Scientist: The target is the bacterial zinc-dependent sulfurtransferase SufU.

Its sequence is: MSALRELYQEVILDHGKAPRNFGKPESATCESNGHNPLCGDTVTIYLTVKDDIVEDVGFEGRGCAISIASASMMTEILRGKSVDEIRDMFERFHHMVTADEAANDGGYDDEDFEKLMVLSGVKEFPMRVKCATLAWHTMQAALKGNDQEVTTE

The starting minibinder is: ARFRRFLALLLARVEMAEKKGKYEKAYRLVRESQRLIKNSPYGGQPTVMEFKPWIAYNEKKFKALAKIQNQ

The predicted pose of the binder on its target:
Amino acid sequence: MSALRELYQEVILDHGKAPRNFGKPESATCESNGHNPLCGDTVTIYLTVKDDIVEDVGFEGRGCAISIASASMMTEILRGKSVDEIRDMFERFHHMVTADEAANDGGYDDEDFEKLMVLSGVKEFPMRVKCATLAWHTMQAALKGNDQEVTTE
Amino acid sequence: ARFRRFLALLLARVEMAEKKGKYEKAYRLVRESQRLIKNSPYGGQPTVMEFKPWIAYNEKKFKALAKIQNQ
Repeated sequence: MSALRELYQEVILDHGKAPRNFGKPESATCESNGHNPLCGDTVTIYLTVKDDIVEDVGFEGRGCAISIASASMMTEILRGKSVDEIRDMFERFHHMVTADEAANDGGYDDEDFEKLMVLSGVKEFPMRVKCATLAWHTMQAALKGNDQEVTTE
Repeated sequence: ARFRRFLALLLARVEMAEKKGKYEKAYRLVRESQRLIKNSPYGGQPTVMEFKPWIAYNEKKFKALAKIQNQ
């Protein structure tokens, strides 16, 4: 429904113009850089991880509203989650923006994750899928300790 | 602005619940969107009023589907 997607766009634009958790947290323990060579989006994800729990998260970046909004919304979801929960959430998000069906959602009732549905329209546009997933791939690299820059290629 | 963003986020949750087949949850969230519109001074905005038929249709749909699912 195109009218609903237009309403979703207002949320995307809000996060693009007023991103949440923008900046490096003081206690960051790991970070990674990512870029999308097709559109030039860049992102840096900062995590504070203790005992496999993400205690804090921040990001910096530039690019299209979709990439910034995805990063911004991700930072609102990750705080307080275990590394395993975050891996599961990324798989579910990836399916939401690329696949025909959702990942297994058995037991989680996370209102902030549900709000990511505003980004689901990107599945119609393959280049936009890369914009939406850049921050999440970069976050996974930060958790793994990889020093190499993440690319969507 | 802020009101329409709240409505958008609520409707995103409706869409997610529907995709997961959680029709009781989808019904509750649609009812919440109706209350949000009714109780807001901004509920009469033209862009919001455009959604009222869609919301009413989905209320009936999810109520019926939830009833079947609970049998």

Colleague: Every structure and outcome here is a computed prediction, with no experimental measurement behind it.

Scientist: The first candidate has leucine in place of the binder's Met16, on helix 1. Better, worse or a tie?

Colleague: A predicted tie. Leucine keeps methionine's packing against the target's Met96, Glu114 and Met117 but loses Phe113, and the binder's Lys19 leaves Met117. Those losses seem tolerable. The starting design remains the parent, the best so far, on which each candidate is built.

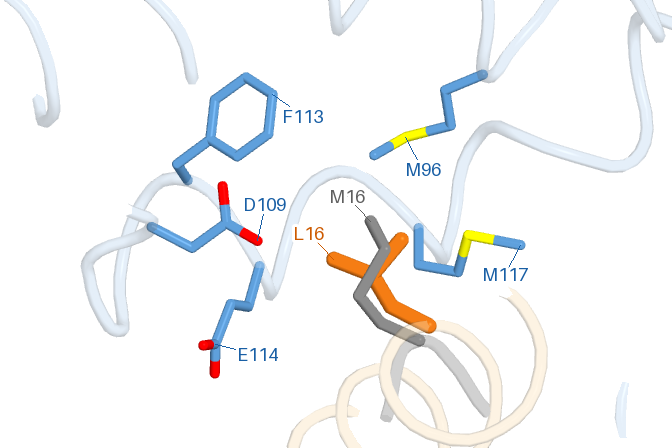
Leucine in place of Met16, with the old side chain gray, the new one orange, and target residues including Met96, Phe113, Glu114 and Met117 blue. Throughout, dashed lines are the polar contacts of just the one model drawn; the text goes by what most predictions agree on, which may be fewer bonds.

Scientist: True or false: methionine in place of Arg13, also on helix 1, would outperform the parent.

Colleague: False, it is predicted to do far worse. Arginine lies against the target's Glu111, Glu114 and Lys115, forming salt bridges to both glutamates. With methionine, no reliable complex emerges, probably because a neutral chain cannot replace those charge pairs.

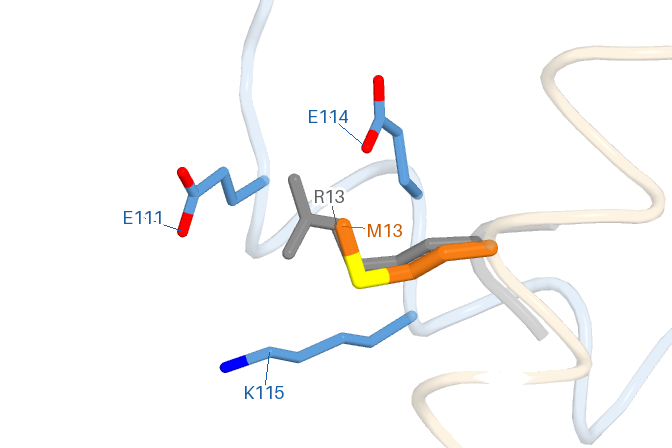
Methionine in place of Arg13, overlaid on the parent's pose near the target's Glu111, Glu114 and Lys115.

Scientist: Does asparagine in place of Ala17, further along that helix, make binding tighter or looser?

Colleague: Tighter, by prediction. Alanine has no lasting contact with the target, whereas asparagine's amide donates a hydrogen bond to the target's Glu114, a plausible source of the gain. This candidate becomes the parent.

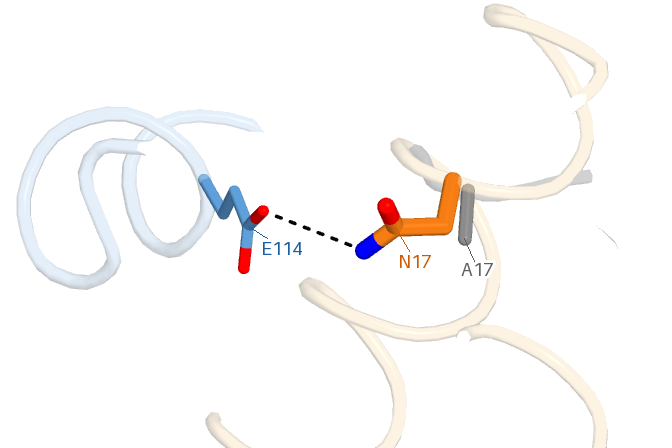
Asparagine in place of Ala17, beside the target's Glu114.

Scientist: Is tyrosine in place of Ala12, in the middle of helix 1, an upgrade?

Colleague: No, a large predicted downgrade. Alanine's methyl group nestles against the target's Tyr8 and Met117. With tyrosine the binder cannot be placed with confidence, which suggests there is no room for a ring.

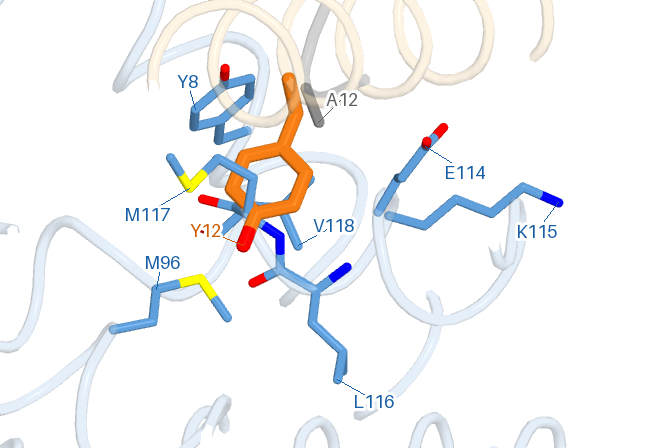
Tyrosine in place of Ala12, overlaid on the parent's pose among target residues including Tyr8, Lys115 and Met117.

Scientist: True or false: with serine in place of Ala1, at the binder's N-terminus, it binds less tightly than the parent.

Colleague: False, it is predicted to bind more tightly, and serine is carried forward. Alanine has no stable partner, and serine only grazes the target's Glu10, so the contacts don't really explain the gain.

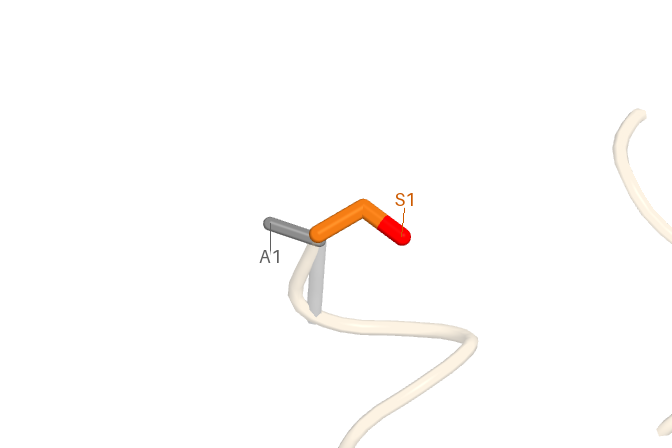
Serine in place of Ala1, with no target residue close enough to draw.

Scientist: How would you tag threonine in place of Lys25, on the binder's helix 2: better, worse or tie?

Colleague: Worse, by a wide predicted margin. The parent's lysine forms a salt bridge with the target's Glu114, and the candidate has no dependable binding arrangement. Threonine presumably lacks both the reach and the charge for that job.

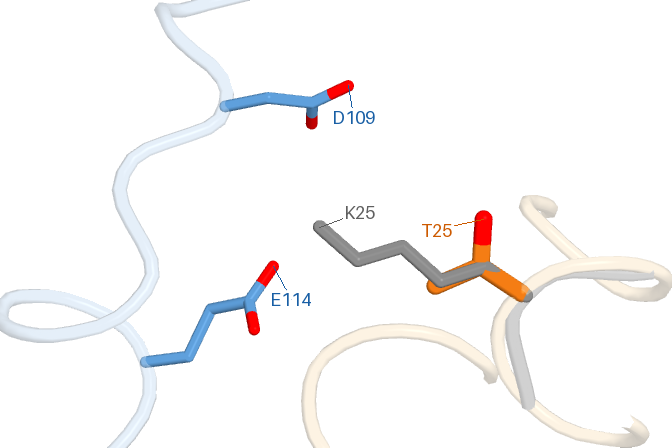
Threonine in place of Lys25, overlaid on the parent's pose near the target's Asp109 and Glu114.

Scientist: True or false: serine in place of the binder's Arg13 would beat the parent.

Colleague: False, it is expected to fall far short. As with methionine, the modelled complex is uncertain. Neither a long hydrophobic chain nor a small polar one stands in for arginine, which points to its salt bridges with the target's Glu111 and Glu114.

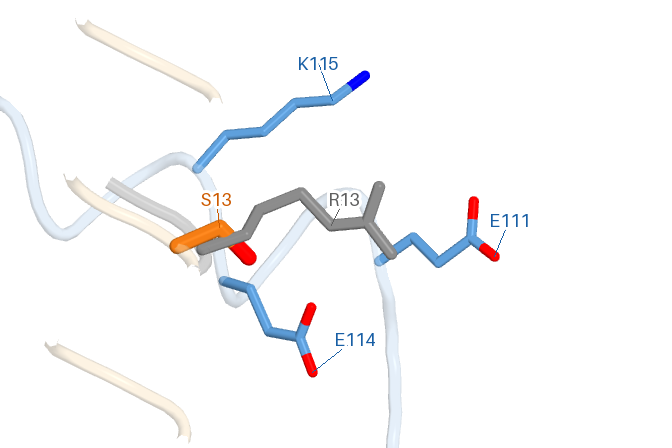
Serine in place of Arg13, overlaid on the parent's pose near the target's Glu111, Glu114 and Lys115.

Scientist: With valine in place of Phe51, on the binder's helix 3, is binding tighter or looser?

Colleague: Much tighter in the prediction, so this is the new parent. Phenylalanine touches the target's Met1, Ala3, Leu4 and Leu7, and valine only the leucines. Elsewhere, the binder's Arg5 gains packing against target Glu10, its Ala12 meets target Lys115, and its Lys20 pairs with target Glu114, though its Lys22 loses a salt bridge to target Asp109. The smaller hydrophobic group may let the whole binder seat better.

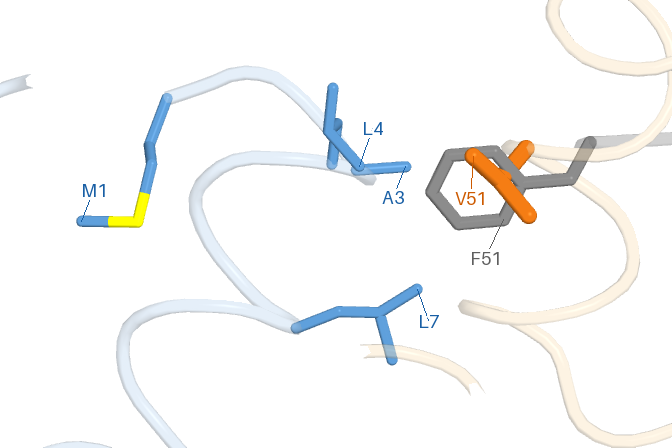
Valine in place of Phe51, beside the target's Met1, Ala3, Leu4 and Leu7.

Scientist: Is lysine in place of Thr47, on the same helix, an upgrade?

Colleague: No, more of a predicted sidegrade, so threonine stays. Packing against the target's Ala3 and Leu7 gives way to a salt bridge with its Glu10, while the binder's Lys20 gains one with target Asp109. The gains and losses may cancel.

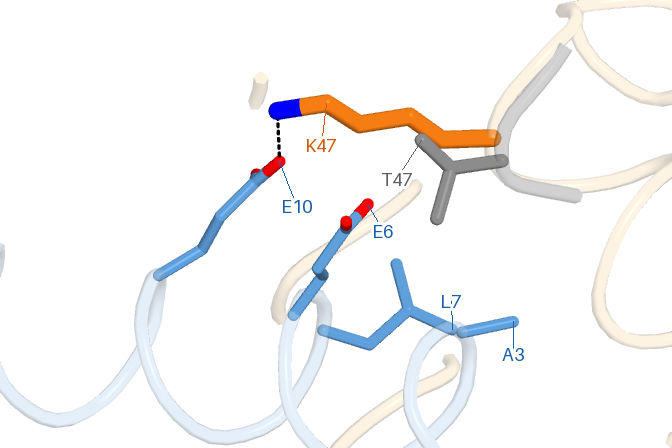
Lysine in place of Thr47, near the target's Ala3, Glu6, Leu7 and Glu10.

Scientist: True or false: aspartate in place of Leu9, on the binder's helix 1, weakens binding.

Colleague: False, computed binding is roughly equal, and the parent stands. Leucine rests on the target's Val11 and Lys115. Aspartate gives up Val11 but adds a salt bridge to Lys115, which may compensate, and the binder's Arg5 picks up Val11.

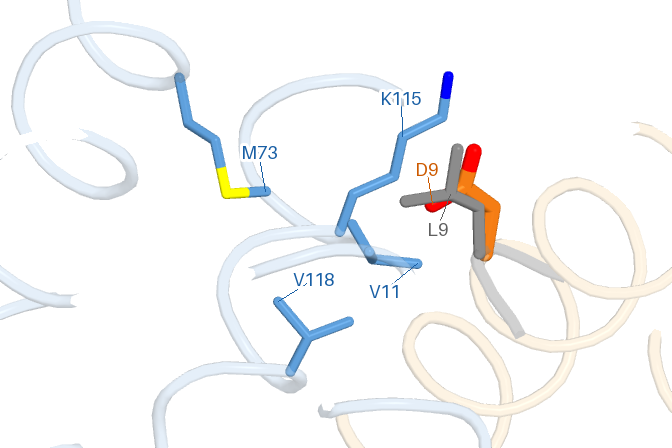
Aspartate in place of Leu9, near the target's Val11, Met73, Lys115 and Val118.

Scientist: Better, worse or tie for isoleucine in place of Ala66, on the binder's helix 3?

Colleague: The prediction is a tie, and alanine stays. Neither side chain keeps contact with the target, so the extra hydrophobic bulk seems to add nothing.

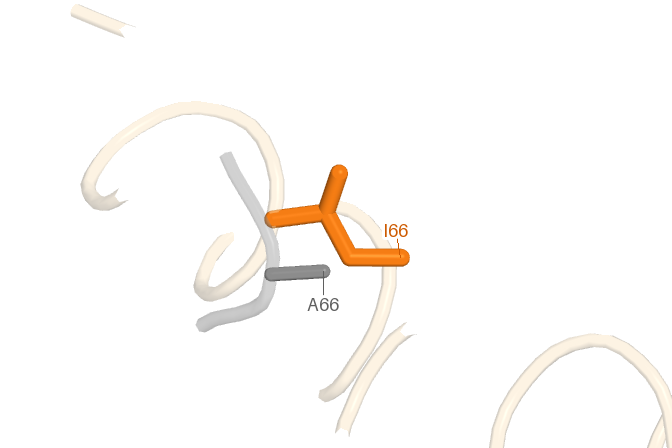
Isoleucine in place of Ala66, with no target residue close enough to draw.

Scientist: True or false: arginine in place of Lys20, late in the binder's helix 1, would outperform the parent.

Colleague: False, they are predicted to tie, so lysine is kept. It hydrogen-bonds to the backbone of the target's Tyr108 and pairs with Glu114. Arginine instead lies against the target's Asp105 and forms a salt bridge there, apparently an even trade.

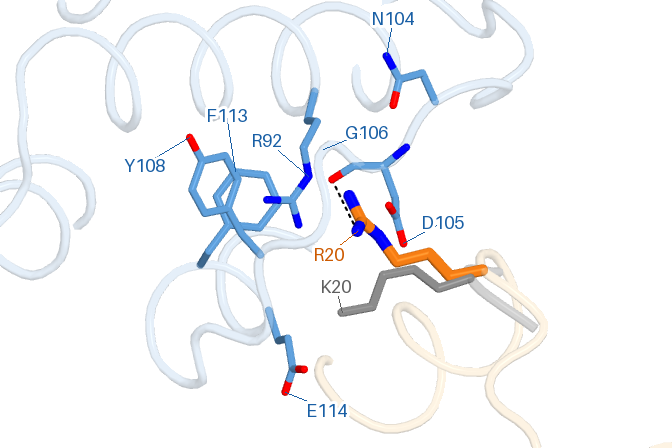
Arginine in place of Lys20, among target residues including Asp105, Tyr108 and Glu114.

Scientist: Does tryptophan in place of the binder's Leu9 tighten or loosen binding?

Colleague: It loosens predicted binding. Tryptophan touches the target's Val11 and Lys115 just as leucine does, and the binder's Arg5 also reaches Val11, so the contacts give no clear reason. Since aspartate is tolerated here, bulk may be the problem.

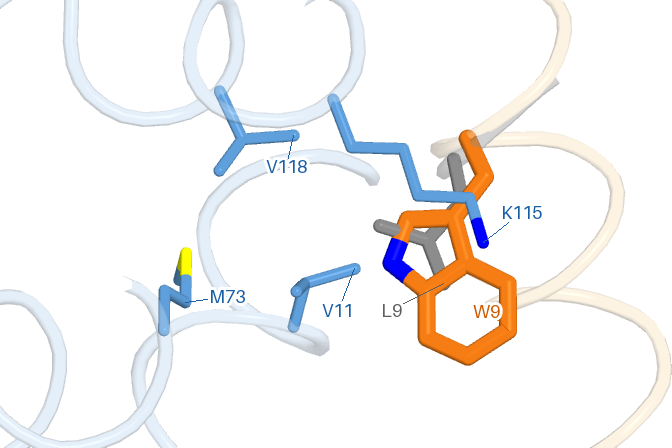
Tryptophan in place of Leu9, near the target's Val11, Met73, Lys115 and Val118.

Scientist: Is tyrosine in place of Arg5, early in the binder's helix 1, an upgrade?

Colleague: No, a sidegrade as modelled, and it isn't kept. Arginine lies along the target's Glu10 and forms a salt bridge with Asp14. Tyrosine leans on the target's Val11 and Asp14 and hydrogen-bonds to its His15 and Arg20, while the binder's Glu15 meets target Leu4. These contacts may offset the lost charge pair.

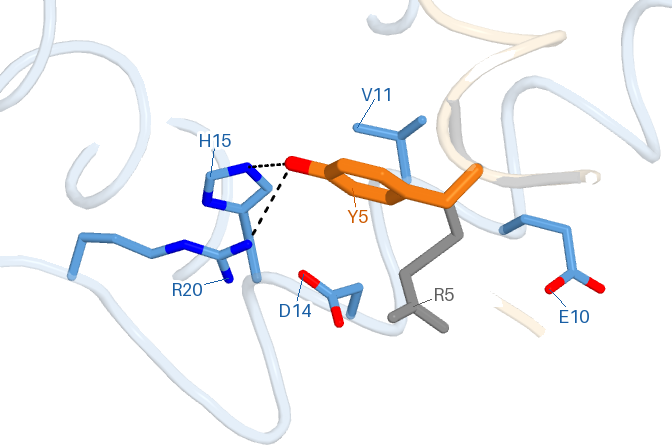
Tyrosine in place of Arg5, near the target's Glu10, Val11, Asp14, His15 and Arg20.

Scientist: True or false: with tyrosine in place of Asn17, the binder holds less tightly than the parent.

Colleague: True, far less tightly by prediction. The hydrogen bond to the target's Glu114 disappears, and tyrosine finds no steady partner. The binder's Ala12 also loses its packing against target Lys115, and its Arg13 against target Glu111 and Lys115, so the ring may disturb how the helix sits.

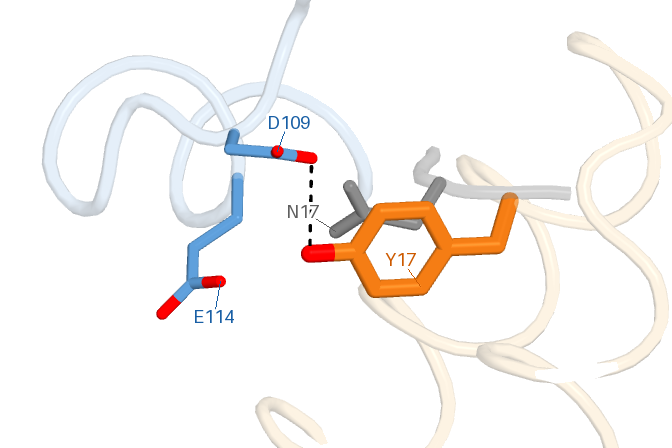
Tyrosine in place of Asn17, near the target's Asp109 and Glu114.

Scientist: Tag methionine in place of Ala8, on the binder's helix 1: better, worse or tie?

Colleague: Far worse, as computed. Alanine fits against the target's Leu7 and Tyr8, while methionine yields no trustworthy placement. The longer chain probably crowds helices that need to lie close.

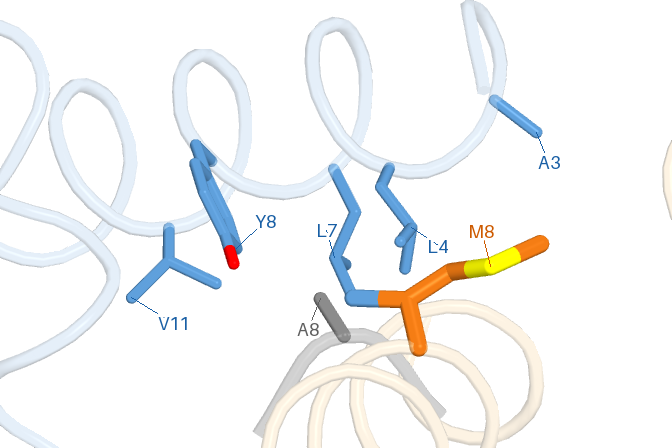
Methionine in place of Ala8, among target residues including Leu4, Leu7, Tyr8 and Val11.

Scientist: True or false: arginine in place of Lys22, in the loop after the binder's helix 1, would beat the parent.

Colleague: False, a tie is expected, leaving the parent unchanged. Lysine only brushes the target's Gly107, whereas arginine forms salt bridges with its Asp105 and Glu114. The binder's Glu15 also pairs with target Arg5. But the binder's Lys20 loses its bonds to target Tyr108 and Glu114, so the neighbouring positive residues may be competing.

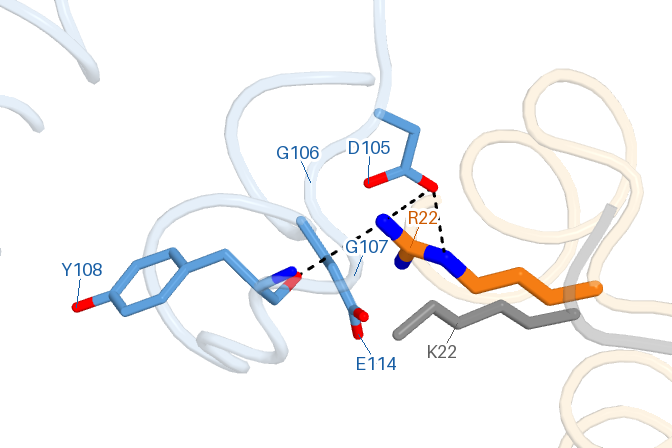
Arginine in place of Lys22, near target residues including Asp105, Gly107, Tyr108 and Glu114.

Scientist: Is binding tighter or looser with glutamate in place of the binder's Ala8?

Colleague: Much looser, the prediction says. Alanine's fit against the target's Leu7 and Tyr8 gives way to an uncertain complex. As methionine fares badly too, size is the likely cause, and burying a charge could add to the cost.

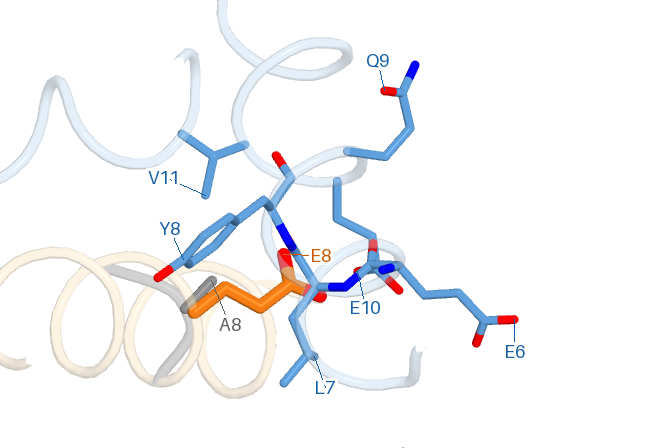
Glutamate in place of Ala8, overlaid on the parent's pose near target residues including Leu7, Tyr8 and Val11.

Scientist: Which design ranks best overall?

Colleague: The one with serine in place of Ala1, asparagine in place of Ala17 and valine in place of Phe51. It is predicted to bind far better than the starting design, with a confidently modelled interface.

Its sequence is: SRFRRFLALLLARVEMNEKKGKYEKAYRLVRESQRLIKNSPYGGQPTVMEVKPWIAYNEKKFKALAKIQNQ

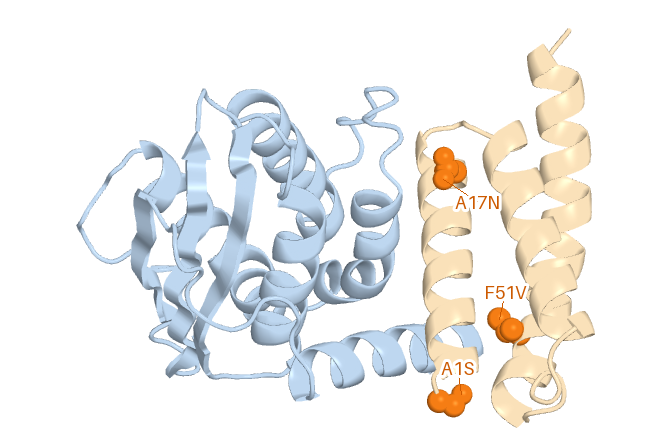
The whole final complex, with the target pale blue, the binder pale orange, and the side chains that differ from the start as orange spheres.

Scientist: So what does SufU want from a binder?

Colleague: The predictions favor a closely seated helix 1, with small side chains at binder positions 8 and 12 facing the target's Leu7, Tyr8 and Met117. They also favor positive charges and hydrogen-bond donors around the target's Glu114: the binder's Arg13, which also pairs with target Glu111, along with Lys25, Asn17 and Lys20. On helix 3, a compact hydrophobic residue at position 51 suits the target's Leu4 and Leu7. Serine is favored at position 1, for unclear reasons.

Binder position 16 packs about as well with leucine as with methionine, and positions 5, 9, 20, 22 and 47 can trade contacts, so a new salt bridge alone promises no gain. The predictions argue against enlarging Ala8 or Ala12, removing the charge of Arg13 or Lys25, and placing bulky aromatic rings at positions 9, 17 or 51.